# Fitting a helical minibinder to NfuA

How does a small protein grip a surface where greasy side chains sit among charged ones? On NfuA, an Fe-S cluster biogenesis protein from Clostridiaceae, the site spans helices and a neighbouring strand. Covering its hydrophobic patches means approaching carboxylates and basic groups that need either water or a polar partner.

Target sequence: MLEMVKSVLETKIRPELMKHYGDIELVDVNDGVVTVKLLGSCSHCPSAVFTMEDLVESTLKDSIPEVKEVVLDNSVSDELIEEVLNIIRKNR

Starting binder, 88 residues: SNEMREVIKKLKEIVKDPHDKDNKEKLKEALKLLKDEIGDDELIKKLKKVIDKMDDDDLKRFAMIMLLIIKHPDYFKKLMKRIRDELN

Backbone model:
């Protein structure tokens, strides 16, 4: 599975991400779960990250039926915690 | 784990269809599956009340950020502590 995932990333996924100034790194393949890290300009906005993750997941699943799910290993920050707290404060 | 995969699935469904009338229930079900990670039944009750007040945009943003944080147990625990402080 690892070699097929690498091939799909290089031939089908990376070119599409690069059109949007993005890139992707393979982190792990284990038991049908593919872990990736999104790079470049697509990595700094949560909605852009999720849109690109959806593209990656659909492409991998269409190409490799054994892929069960794709997960992100992007870094997180205290800024994300503050965004959640703002939502909580608004609705408490 | 199978529970974590189900949480991820539910959160992704909320993000993909943010106007679905069932999204509040999906998010509450995801919280129930995270019971051991949250470790605070009273906090879960308070969060469910907050979720009931969220509009579709807030539900989507909450789900998107949770998808990023949930893979990082230390950040998840920090977030839960901060939410507990806000709701006490």
């Amino acid at each position: 599975m690892l070699e097929m995932v690498k091939s799909v990333l290089e031939t089908k996924i990376r070119p599409e991400l690069m059109k949007h100034y993005g890139d992707i790194e393979l982190v792990d393949v284990n038991d049908g779960v593919v872990t990736v890290k999104l790079l470049g300009s697509c990595s700094h906005c949560p909605s852009a990250v999720f849109t690109m993750e959806d593209l990656v997941e659909s492409t991998l699943k269409d190409s490799i039926p054994e892929v069960k799910e794709v997960v992100l290993d992007n870094s997180v920050s205290d800024e994300l915690i503050e965004e959640v707290l703002n939502i909580i404060r608004k609705n408490r | 784990s199978n529970e974590m995969r189900e949480v991820i699935k539910k959160l992704k469904e909320i993000v993909k269809d943010p106007h679905d009338k069932d999204n509040k229930e999906k998010l509450k079900e995801a919280l129930k599956l995270l019971k051991d990670e949250i470790g605070d039944d009273e906090l879960i009750k308070k969060l469910k009340k907050v979720i009931d007040k969220m509009d579709d945009d807030d539900l989507k943003r909450f789900a998107m950020i949770m998808l990023l944080i949930i893979k990082h147990p230390d950040y998840f625990k920090k977030l839960m502590k901060r939410i507990r402080d806000e709701l006490n």

All structures and binding changes here are computed by a model that judges predicted interfaces, and none is measured. Each round alters the baseline, the best design so far. Substitutions are always in the binder, and target residues are labelled as such.

## The binder's fourth and fifth helices

Round 1 makes Leu47Ile, Ile69Val and Tyr75Trp, and the modelled interaction is about unchanged. Trp75 keeps tyrosine's contacts with target Val76, Ser77 and Ile81 and adds Asp78, while Val69 settles against target Val76. Position 47 loses a marginal contact, and some neighbouring packing slips, perhaps offsetting the larger ring.

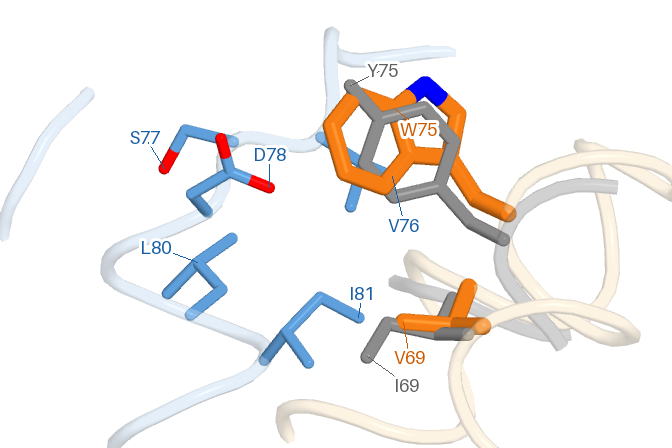
Tyr75Trp and Ile69Val near target Val76, Asp78 and Ile81, with old side chains gray, new ones orange and target residues blue. These views use one predicted model apiece and draw its polar contacts as dashes; the text counts only contacts that most of the models share.

Round 2 pairs Ile69Val with Arg82Tyr and is predicted to be harmless, though no help. Arg82 bridges to target Glu82 but sits near the like-charged target Arg89. Tyrosine gives up both attraction and repulsion and packs on target Ile81 and Leu85, apparently an even trade.

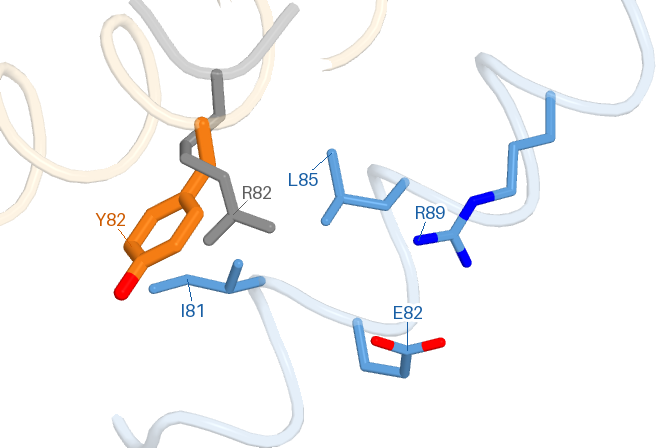
Arg82Tyr beside target Ile81, Glu82, Leu85 and Arg89.

## Around target Phe50 and Glu69

With Met4Arg and Leu67Ala, round 3 gives a far better predicted binder. Met4 has no steady partner, whereas arginine forms a salt bridge with Glu69 on the target's strand. Ala67 still touches target Phe50, and its smaller size may let helix 4 settle, since binder Leu68 now reaches target Val49. Either substitution could be responsible, and both enter the baseline.

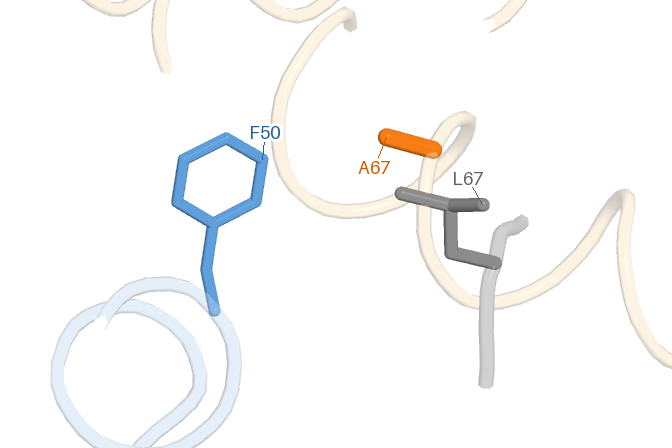
Leu67Ala against target Phe50.

## Along the target's last helix

Round 4, Glu86Asp with Leu87Glu, leaves predicted binding about level. The shorter Asp86 still pairs with target Arg89 and Arg92. Glu87 abandons leucine's packing on target Ile88 and Arg92, suggesting that this contact at the binder's tip is dispensable.

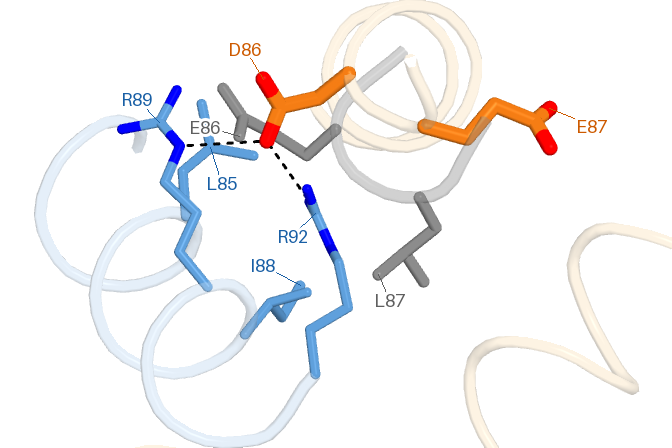
Glu86Asp and Leu87Glu near target Ile88, Arg89 and Arg92.

Glu6Arg and Lys53Asn, in round 5, make little difference to the modelled interaction. Position 6 has no steady target contact with either charge. Asn53 still lies against target Asn91, and its backbone hydrogen bond simply moves from target Arg92 to Asn91.

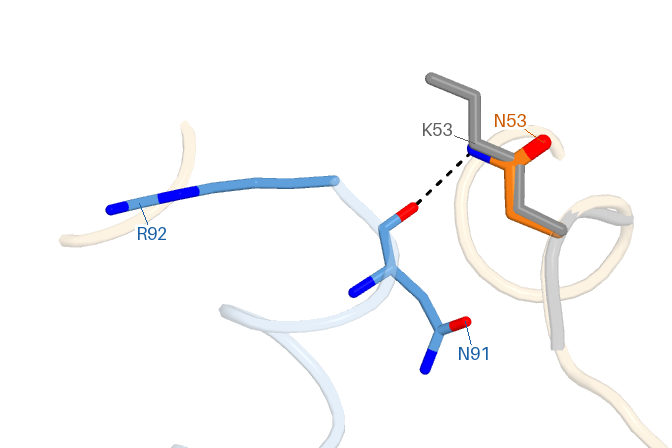
Lys53Asn beside target Asn91 and Arg92.

Round 6 brings Arg61Gln and Leu68Ile, together predicted to be harmless. Glutamine turns a salt bridge with target Glu83 into a hydrogen bond and keeps the packing on target Ile87. Ile68 stays on target Val49 while exchanging Glu53 for Ser75.

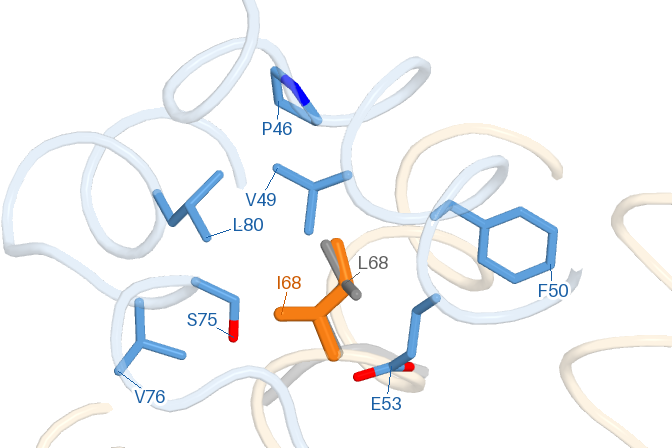
Leu68Ile among target Val49, Phe50, Glu53 and Ser75.

In round 7, Lys16Arg, Lys53Asn and Asp55Ser yield a comparable predicted binder. Arg16 gains a salt bridge to target Asp54, Ser55 loses one to target Lys90, and Asn53 behaves as before. These may cancel, or exposed ion pairs may be worth little against competing water. The round 3 baseline stays.

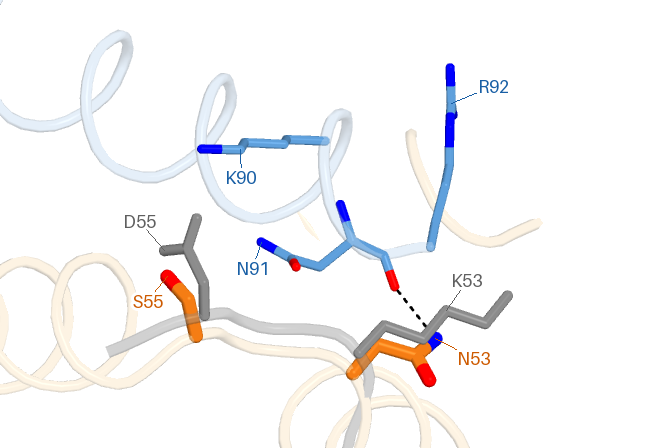
Lys53Asn and Asp55Ser near target Lys90, Asn91 and Arg92.

## The central packing and its polar borders

Round 8 combines Glu42Asp, Ile65Met and Tyr75Leu, and the modelled interaction gets stronger. Met65 keeps isoleucine's contacts with target Leu80, Glu83 and Val84, leaves Pro46 and reaches Ile87. A flexible, unbranched chain plausibly follows this helical surface better. Leu75 retains tyrosine's partners and Asp42 has no steady contact, so methionine is an appealing but unisolated explanation. All three are carried forward.

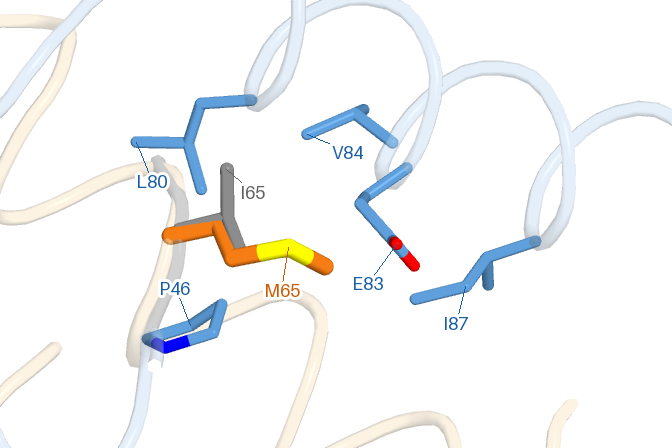
Ile65Met among target Pro46, Leu80, Glu83, Val84 and Ile87.

Asp58Glu, Lys71Asn and Leu79Val make round 9 a far poorer predicted binder. In the baseline, Lys71 bridges to target Glu53 and Glu57, while the short, neutral asparagine manages only a hydrogen bond to the backbone of target Leu72. Val79 also loses leucine's reach to target Val84. Glu58 preserves the polar links to target Lys90 and Asn91, making it a less likely cause.

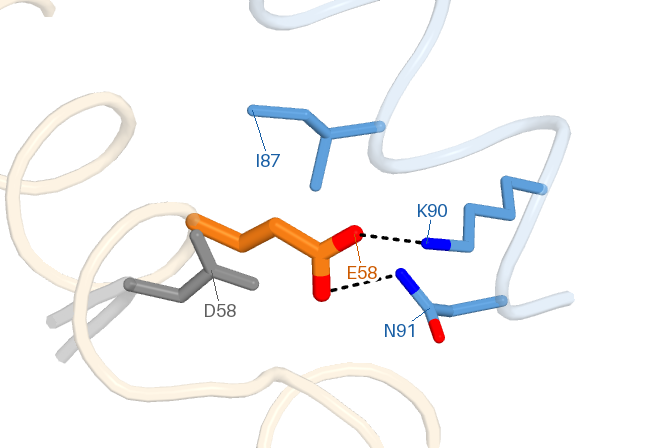
Asp58Glu beside target Ile87, Lys90 and Asn91.

Round 10 puts Lys53Asn and Leu68Ile together, and the modelled interaction gets much weaker. Asn53 makes its familiar hydrogen bond. Ile68 keeps target Val49, Phe50 and Leu80 but loses Glu53, and binder His72 and Leu75 come off target Val76. Both substitutions were tolerated on the previous baseline, so context seems to matter, though the contacts do not explain so large a drop.

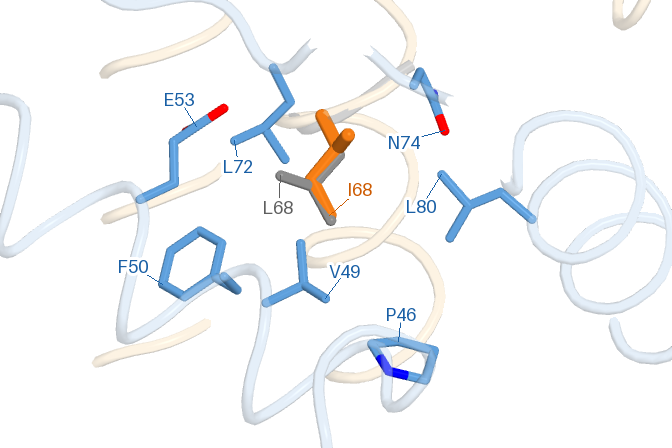
Leu68Ile among target Val49, Phe50, Glu53 and Leu80.

The round 11 set, Ile69Leu, His72Gly and Lys78Glu, is predicted to be harmful. Leu69 packs on target Leu80 and Ile81 just as isoleucine does. Gly72 loses histidine's contact with target Val76 and its hydrogen bond to the backbone of target Leu72. Glu78 forfeits a salt bridge to target Asp78 and puts a like charge in its place. Either loss could account for the decline.

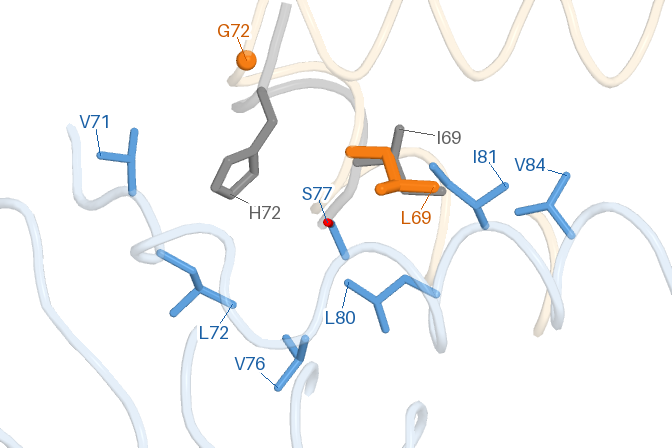
Ile69Leu and His72Gly near target Leu72, Val76, Leu80 and Ile81.

Round 12 tries Leu68Ile with Leu75Tyr and produces a poorer predicted binder. Ile68 again exchanges target Glu53 for Ser75, and binder Lys12 loses its bridge to that glutamate. Tyr75 touches the same residues as leucine. Isoleucine's branch near the backbone may fit this baseline less well, but the returning tyrosine could also contribute.

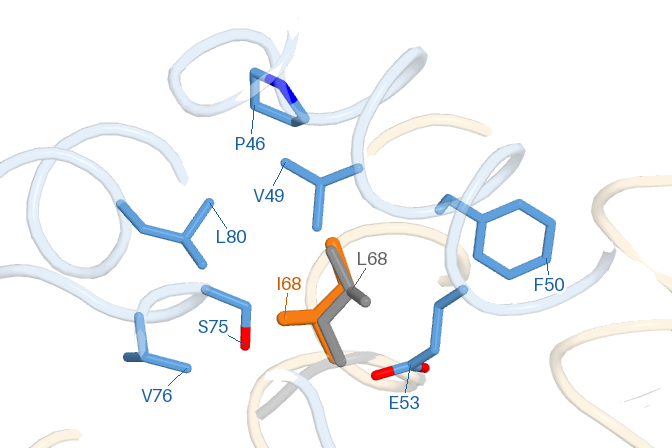
Leu68Ile near target Val49, Phe50, Glu53, Ser75 and Leu80.

## Charged partners and helix packing

Round 13 introduces Asp58Glu, Arg61Asp and Glu86Val, with little change in predicted binding. Asp61 drops the bridge to target Glu83, and Val86 drops those to target Arg89 and Arg92, so these ion pairs appear expendable. Glu58 still engages target Lys90 and Asn91. Its tolerance here points toward position 71 or 79 as the trouble in round 9.

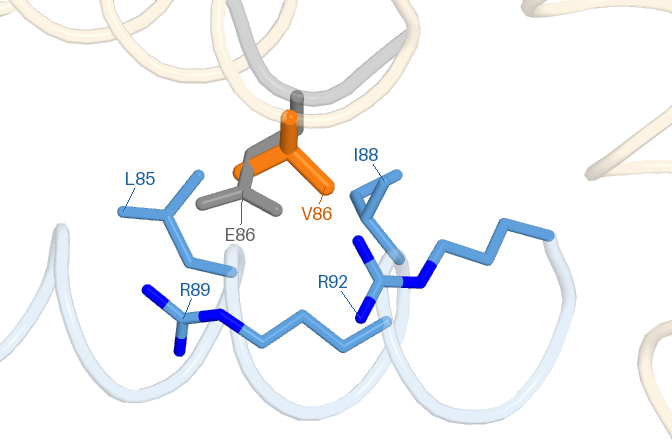
Glu86Val near target Ile88, Arg89 and Arg92.

Arg4Met and Met65Ile, in round 14, weaken the modelled interaction sharply. These reversions remove the salt bridge to target Glu69 and position 65's contact with target Ile87. Binder Leu68 also loses target Phe50 and Glu53. The result supports keeping Arg4 and Met65 without separating their contributions.

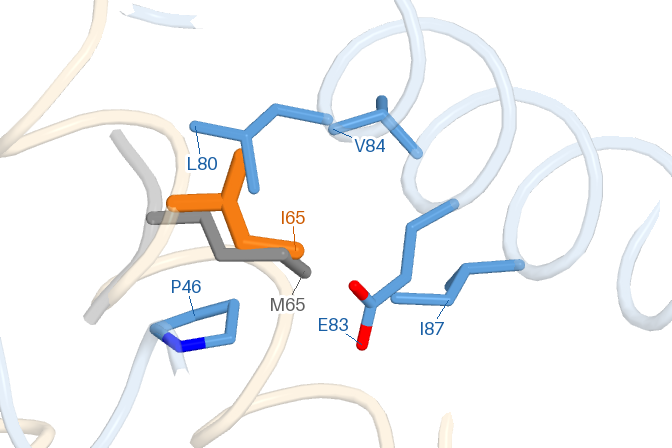
Met65Ile beside target Leu80, Glu83, Val84 and Ile87.

Round 15, Met54Gln plus Ala67Asn, is predicted to be harmful. Gln54 still touches target Ile87 and Asn91, and Asn67 still touches target Phe50, although binder Leu68 loses that ring. Both substitutions place an amide against hydrophobic surface, where shedding water probably costs more than the contact repays.

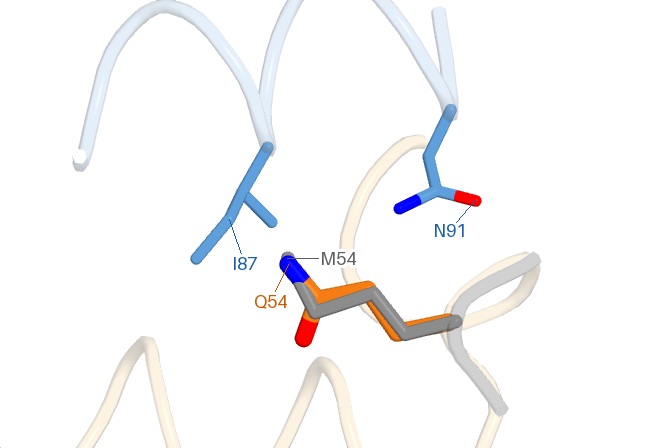
Met54Gln against target Ile87 and Asn91.

In round 16, Phe62Leu, Lys71Met and Arg82Tyr give a much poorer predicted binder. Met71 packs on target Glu53 and Leu72, but cannot reproduce lysine's salt bridges or its hydrogen bond to the backbone of target Val70. Leu62 keeps target Val84, and Tyr82 repeats the exchange tolerated in round 2. As in round 9, suspicion falls on the missing charge at 71, although the smaller side chain at 62 may also matter.

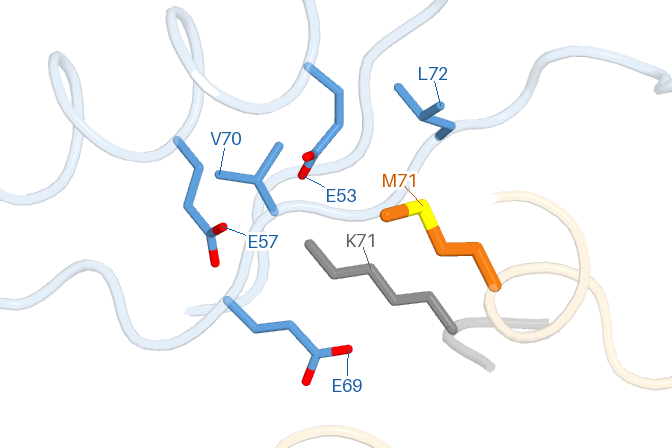
Lys71Met among target Glu53, Glu57, Glu69, Val70 and Leu72.

With Arg4Met, Lys53Asn and Met65Leu in round 17, the modelled interaction gets weaker. The bridge to target Glu69 disappears again, while Asn53 stays on target Asn91. Leu65 holds target Glu83 and Val84 but misses Leu80 and Ile87, suggesting that a hydrophobic side chain here also needs reach.

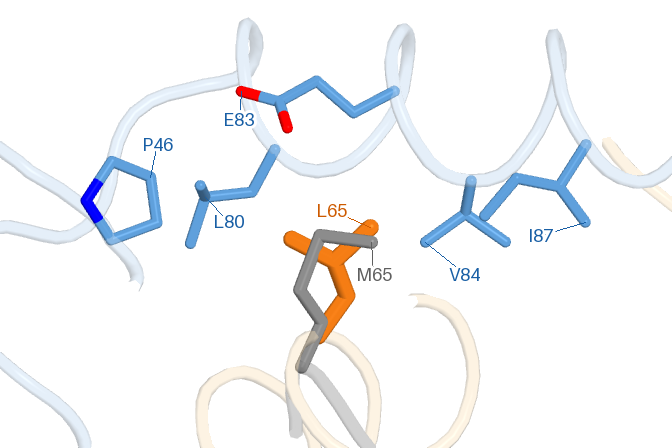
Met65Leu near target Leu80, Glu83, Val84 and Ile87.

## The whole interface

The round 8 design is the best overall, a far better predicted binder than the start, with a confidently modelled interface. It carries Met4Arg, Glu42Asp, Ile65Met, Leu67Ala and Tyr75Leu.

Final binder: SNERREVIKKLKEIVKDPHDKDNKEKLKEALKLLKDEIGDDDLIKKLKKVIDKMDDDDLKRFAMMMALIIKHPDLFKKLMKRIRDELN

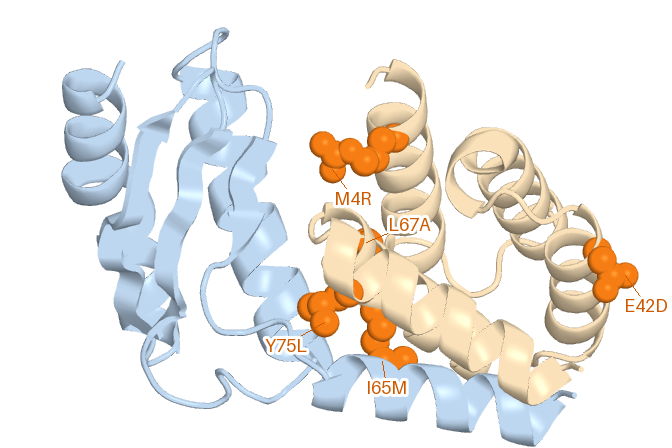
The final complex, with the target pale blue, the binder pale orange and side chains that differ from the start shown as orange spheres.

The predictions favor a hydrophobic centre with well-matched shapes. Binder Met65 spans target Leu80, Val84 and Ile87, while a small Ala67 and Leu68 cover target Phe50. Met54 rests on target Ile87, Phe62 on target Val84, and Leu75 and Leu79 on target Ile81, with His72 covering target Val76.

Around that centre, they favor long, positive side chains facing the target's acids: Arg4 at Glu69, Lys12 and Lys71 at Glu53 and Glu57, and probably Lys78 at Asp78. Binder positions 61, 82, 86 and 87 appear more forgiving.

Because substitutions come in groups, these preferences remain inferences. The models argue against neutral residues at 71, branched replacements for Met65, isoleucine at 68 in this final setting, amides at 54 and 67 together, and glycine at 72 combined with an acid at 78.